# Tuning a minibinder against CheW

CheW is a bacterial chemotaxis protein that couples chemoreceptors to the kinase CheA. The site considered here is made mostly of strands and loops, with a mix of hydrophobic and charged side chains.

Target sequence: MSKYTVFTIAGEEFGIELGRVVEVMRPQKATPLPKVPYFVDGVINLRGTIIPVMDLRKRLNVKPSSRKERIIVTKMHGEKMGILVDSVTEIIDIDDSQIAPSPSIFKGLKPEYMSGIGKVKKRLIVILSLDNLLTSEEMIMLDERKEELSPEDLS

Starting minibinder, 63 residues: NEQEEEDLRVARALALISKFFPNDEDIREIVEYLFPDGEESERLFRRYLREKEEREREEEQQQ

Computed backbone of the complex, before any changes:
Amino acid sequence: MSKYTVFTIAGEEFGIELGRVVEVMRPQKATPLPKVPYFVDGVINLRGTIIPVMDLRKRLNVKPSSRKERIIVTKMHGEKMGILVDSVTEIIDIDDSQIAPSPSIFKGLKPEYMSGIGKVKKRLIVILSLDNLLTSEEMIMLDERKEELSPEDLS
Amino acid sequence: NEQEEEDLRVARALALISKFFPNDEDIREIVEYLFPDGEESERLFRRYLREKEEREREEEQQQ
């Protein structure tokens, strides 16, 4: 059994391994960055640390559908990354035997956005592969852009 | 009825998931893994196809 933070996008449930979640916070307006992927809203100042924020609705090409948006601060490629989602609902246990792996993994292909799909009773929960939401080059680019700023410039 | 509501919920979730797996056979594999009873998996897969078509139609109308 593993624990997952459950969030929603466009009415569907997604999960992130709890060990990858730093905290959940209310939305803050991101300061835009030049030359970043379109799904990156920019950076926020989290208690003196500059953290990039990805809008997961944009990453997944779906429309926002909630007024209860949250930013999930995660560890991605060993760095902190905020993920803006439609809502965060609960922490749930999922039996590993009830997680269907991505078919790409079954065929020996590299992981994709999703590492699997979990079933809990009547619910399907899409398990995200956080490290595949950005390429390593994209993460390096974001680190370079955020290091050009100071937390005081974002206050 | 409860089963029809459950099937719809599962099928709608699968239809959204299919945006990341455009090959319907990948969805069939997921369904067969999670719902190993052959009648249930086939019923859910057919409902998924219907929900996917309906969602694609709605998206075309919003262009």

The helical binder met CheW mainly through its first two helices and the loops following them. A script chose the substitutions, and each mutant was built on and compared with the best design so far, called the template. All structures and outcomes here were predicted by computer, and none was checked in the lab.

## 1. K19A + D26L + F35Y

Predicted affinity fell with K19A + D26L + F35Y. In helix 2, L26 traded a salt bridge to CheW's K107 for contact with its F106, while Y35 in the next loop lost target L124. The binder's K19, in helix 1, had only grazed the target. The cost could not be assigned to one substitution, and the starting design remained the template.

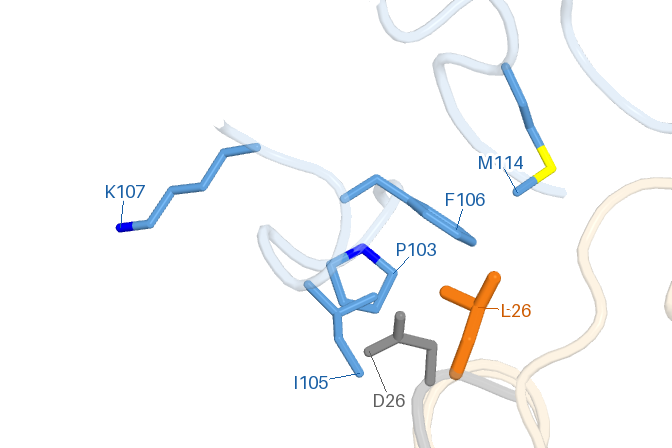
D26L near CheW's P103, F106 and K107, with the old side chain gray, the new one orange and target residues blue. Dashes in these pictures mark polar contacts in a single prediction; some don't hold up in repeat predictions, and the text doesn't count them.

## 2. F21V + L34I

F21V + L34I sent predicted affinity sharply down. The mutant could not be placed reliably on CheW. In the template, loop residue F21 had rested against target P103 and M114, and L34 in helix 2 against target Q98, A100 and K119. Valine is smaller than phenylalanine, and isoleucine branches closer to the backbone than leucine, so either may have spoiled the fit.

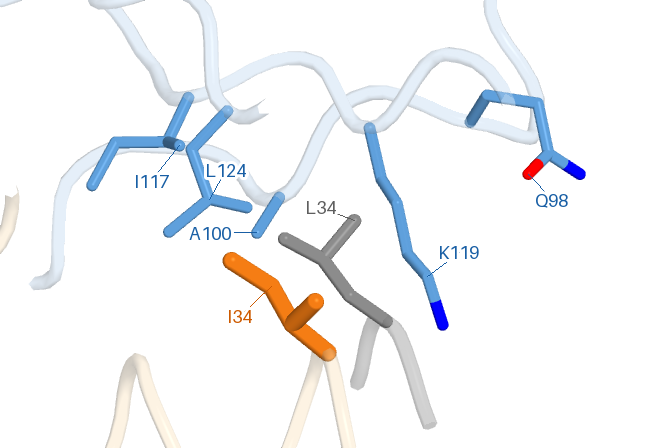
L34I with CheW's Q98, A100 and K119.

## 3. A13R

With A13R, in helix 1, predicted affinity fell. Alanine had simply touched CheW's L124. Arginine kept that contact, formed a salt bridge to target E12 and hydrogen-bonded to the target backbone at E13 and L124. These gains did not explain the loss, though confining a long, charged side chain may have cost more than they returned.

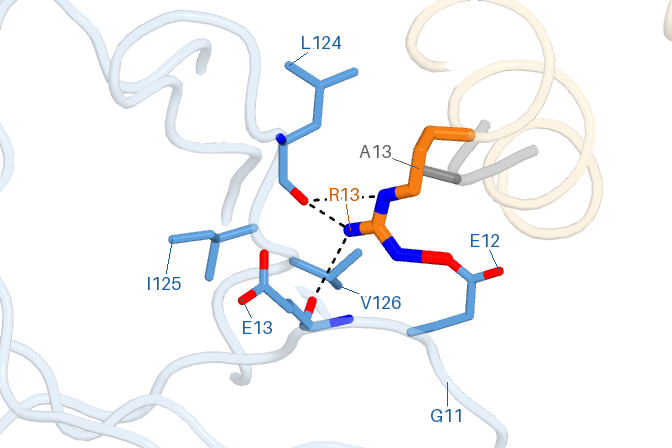
A13R beside CheW's E12, E13 and L124.

## 4. R12Y + L34T

R12Y + L34T caused a large fall in predicted affinity and left the bound arrangement uncertain. The binder's R12 had only brushed CheW's E12, whereas L34 had been well seated, with a hydrogen bond to target K119 involving the backbone. Replacing it with small, polar threonine seemed the likelier cause, although that change was not tested alone.

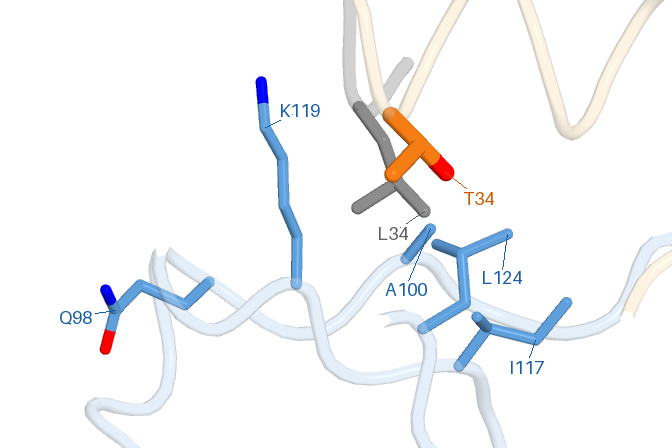
L34T among CheW's Q98, A100 and K119.

## 5. E6D + F20Y + D26Y

Predicted affinity rose with E6D + F20Y + D26Y, which became the template. In helix 1, the shorter D6 still touched CheW's K122 but lost the salt bridge. The ring at position 20 left target F14 and L60 for P111, keeping Y113 and M114. Y26 gave up the salt bridge to target K107 and lay against P103 and S104. Aromatic rings often sit well on prolines, which may have helped, but no single substitution could be credited.

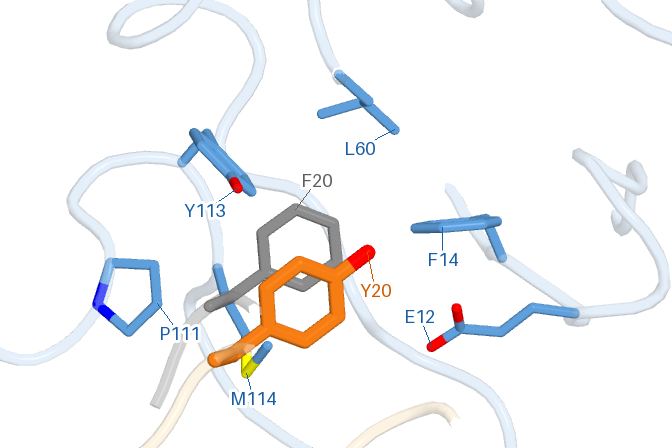
F20Y with CheW's F14, L60, P111, Y113 and M114.

## 6. L16F

L16F raised predicted affinity and was carried forward. Leucine at this helix 1 position had contacted only CheW's E12, while phenylalanine also reached its F14 and V62. The larger ring probably covered hydrophobic surface that leucine had left open.

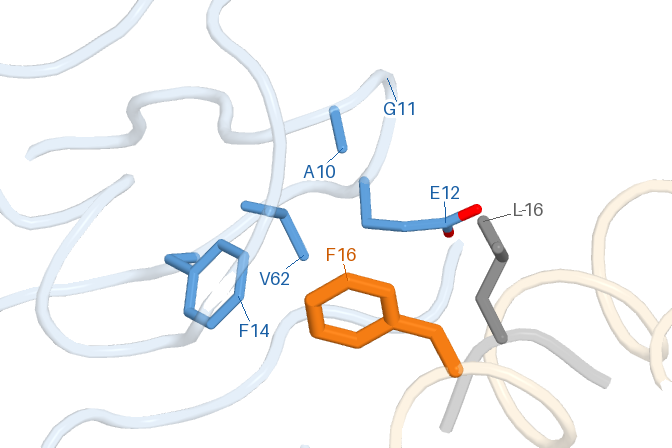
L16F beside CheW's E12, F14 and V62.

## 7. Y33H

Y33H lowered predicted affinity. From helix 2, tyrosine had stretched along CheW's I99, A100 and P101. Histidine kept A100 and hydrogen-bonded to the I99 backbone, but lost P101. This nonpolar stretch apparently suited a broad ring better than a smaller, more polar one.

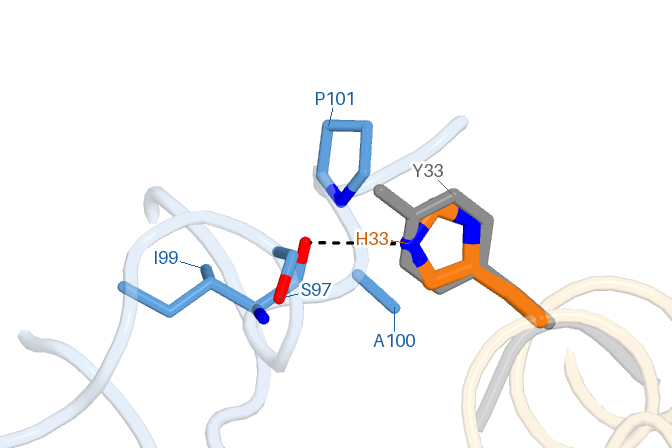
Y33H along CheW's I99, A100 and P101.

## 8. E5A + A13S

E5A + A13S brought a rise in predicted affinity, and both substitutions joined the template. Position 5 had no lasting contact with CheW before or after. S13 stayed against target L124 and added a hydrogen bond to target E12. A polar bond gained with little extra bulk was a plausible explanation, though E5A may have contributed, since alanine favors helices.

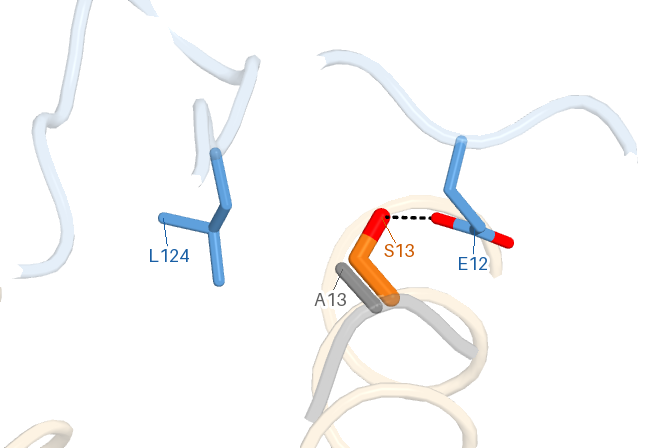
A13S with CheW's E12 and L124.

## 9. R55V

R55V left predicted affinity essentially unchanged and was not kept. Neither arginine nor valine at this helix 3 position engaged CheW consistently, which probably explained the indifference.

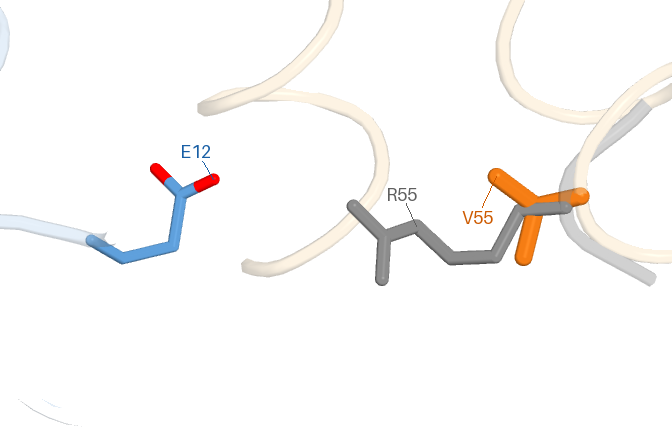
R55V, shown with CheW's E12.

## 10. Y20F

Predicted affinity held about level with the reversion Y20F. In the template, Y20 by now hydrogen-bonded to the backbone of CheW's L60. Phenylalanine replaced that bond with nonpolar contact and kept target P111 and M114, suggesting that the ring mattered more than its hydroxyl. The template retained tyrosine.

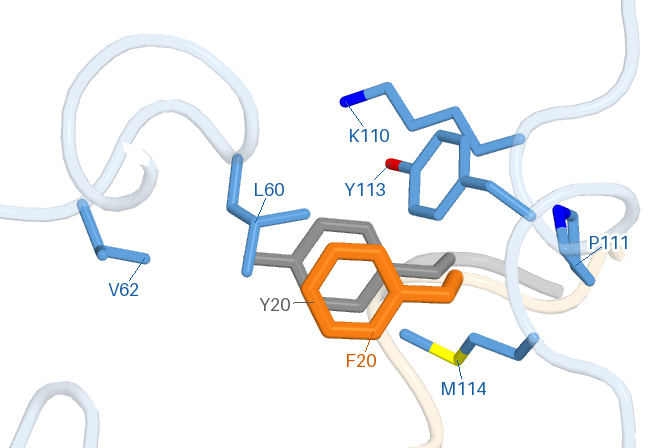
Y20F near CheW's L60, P111 and M114.

## 11. F21Y + E25I

F21Y + E25I made no appreciable difference to predicted affinity, so the template stood. Y21 stayed against CheW's P111 but lost its K110, and position 25 in helix 2 made no persistent contact either way. The loop seemed to tolerate exchanging one aromatic ring for another.

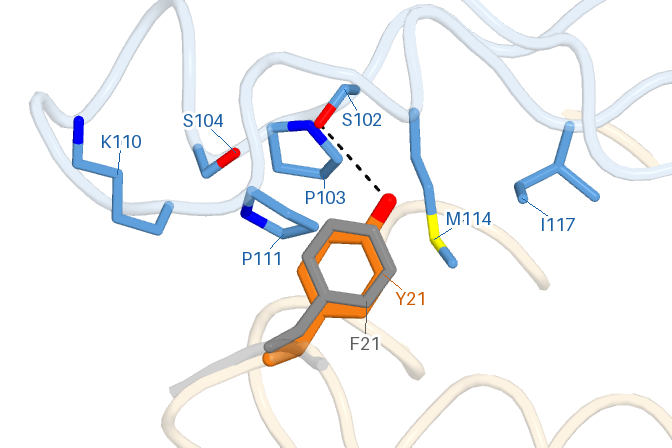
F21Y beside CheW's P103, K110 and P111.

## 12. I17V + F35M + E40K

Predicted affinity fell steeply with I17V + F35M + E40K. In helix 1, the shorter V17 scarcely reached CheW's I117 and V126, where isoleucine had nestled. M35 lost the ring's contacts with target K119 and L124. In helix 3, E40K reversed a charge and removed a salt bridge to target K122. Any of these losses could have contributed.

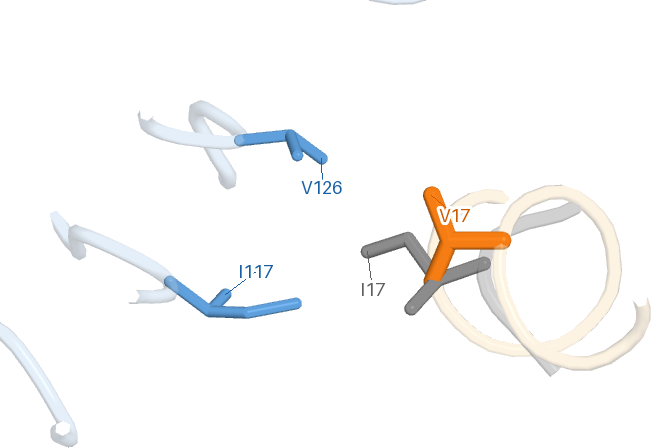
I17V with CheW's I117 and V126.

## 13. F35Y

On its own, F35Y reduced predicted affinity. As in mutant 1, tyrosine kept CheW's K119 but lost its L124. The salt bridge to target K122 also passed from the binder's E40 to D6. The added hydroxyl may have drawn the ring away from the nonpolar leucine.

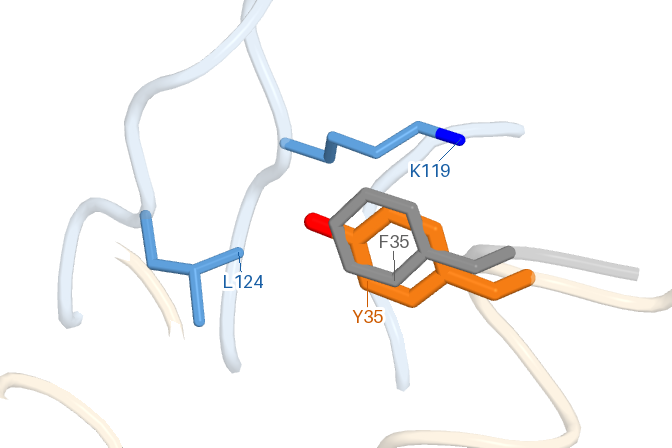
F35Y with CheW's K119 and L124.

## 14. S13Y + P22V

S13Y + P22V produced a large drop in predicted affinity. Y13 lost serine's hydrogen bond to CheW's E12, yet spread over target E12, E13 and L124 through V126, bonding to the backbone at E13 and V126. Loop residue V22 settled against target L109, while the binder's V10 lost target L124. Crowding by tyrosine or loosening of the loop without proline may have outweighed the new contacts.

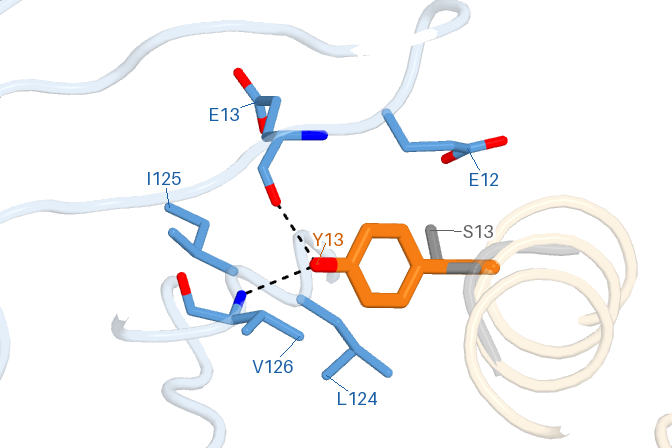
S13Y among CheW's E12, E13, L124, I125 and V126.

## 15. L14P + F21Q + I30V

With L14P + F21Q + I30V, predicted affinity plunged, and no dependable model of the complex emerged. In the template, L14 had touched target L124, F21 had met target K110 and P111, and I30 had covered target A100 and I117. Proline probably disrupted helix 1, while the other substitutions removed hydrophobic bulk from the loop and helix 2. Their effects could not be separated.

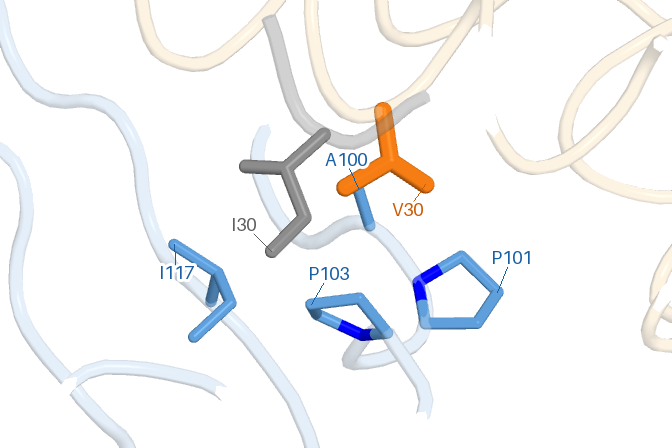
I30V near CheW's A100 and I117.

## 16. S13H + Y20Q

S13H + Y20Q lowered predicted affinity. Like arginine earlier, H13 hydrogen-bonded to CheW's backbone at E13 and L124. Q20 touched target Y113 but gave up L60, P111 and M114, and the binder's I17 lost target I117 and V126. Extra bulk at position 13, the missing ring at 20, or both may have unseated helix 1.

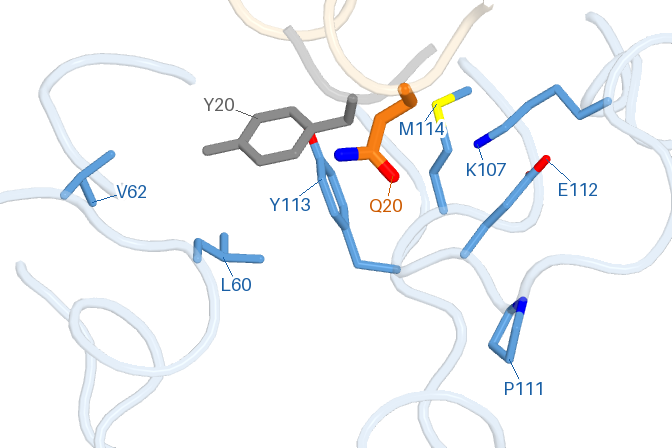
Y20Q with CheW's L60, P111, Y113 and M114.

## The final design

Mutant 8 was the best design overall, with predicted affinity far above the start and a confidently modelled interface. It carried E5A + E6D + A13S + L16F + F20Y + D26Y.

Final sequence: NEQEADDLRVARSLAFISKYFPNDEYIREIVEYLFPDGEESERLFRRYLREKEEREREEEQQQ

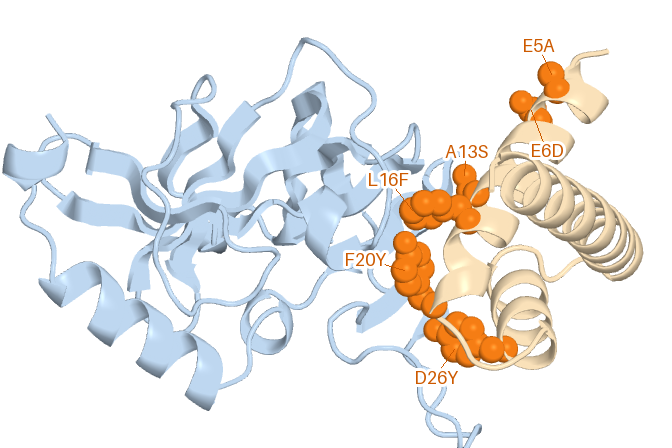
The final complex, with CheW pale blue, the binder pale orange and side chains that differ from the start as orange spheres.

## What CheW wants from a binder

The predictions favored a well-fitted hydrophobic face. On helix 1, that meant phenylalanine at 16, reaching CheW's F14 and V62, and aromatic rings at 20 and neighboring loop position 21, where either phenylalanine or tyrosine served. Further along, Y33 was preferred to histidine against target I99 through P101, and F35 to tyrosine beside target L124.

The binder's L14, I17, I30 and L34 completed that face, and its E40 paired with target K122. Every mutant that altered one of these lost much predicted affinity, though always alongside other substitutions, so keeping them is the cautious choice.

At binder position 13, the predictions favored a small residue, alanine or serine, with serine able to hydrogen-bond to CheW's E12. Mutants with arginine, histidine or tyrosine there fared worse despite extra contacts. Overall, the models argued against bulk at 13, proline within helix 1, and smaller or more polar replacements across most of the hydrophobic face.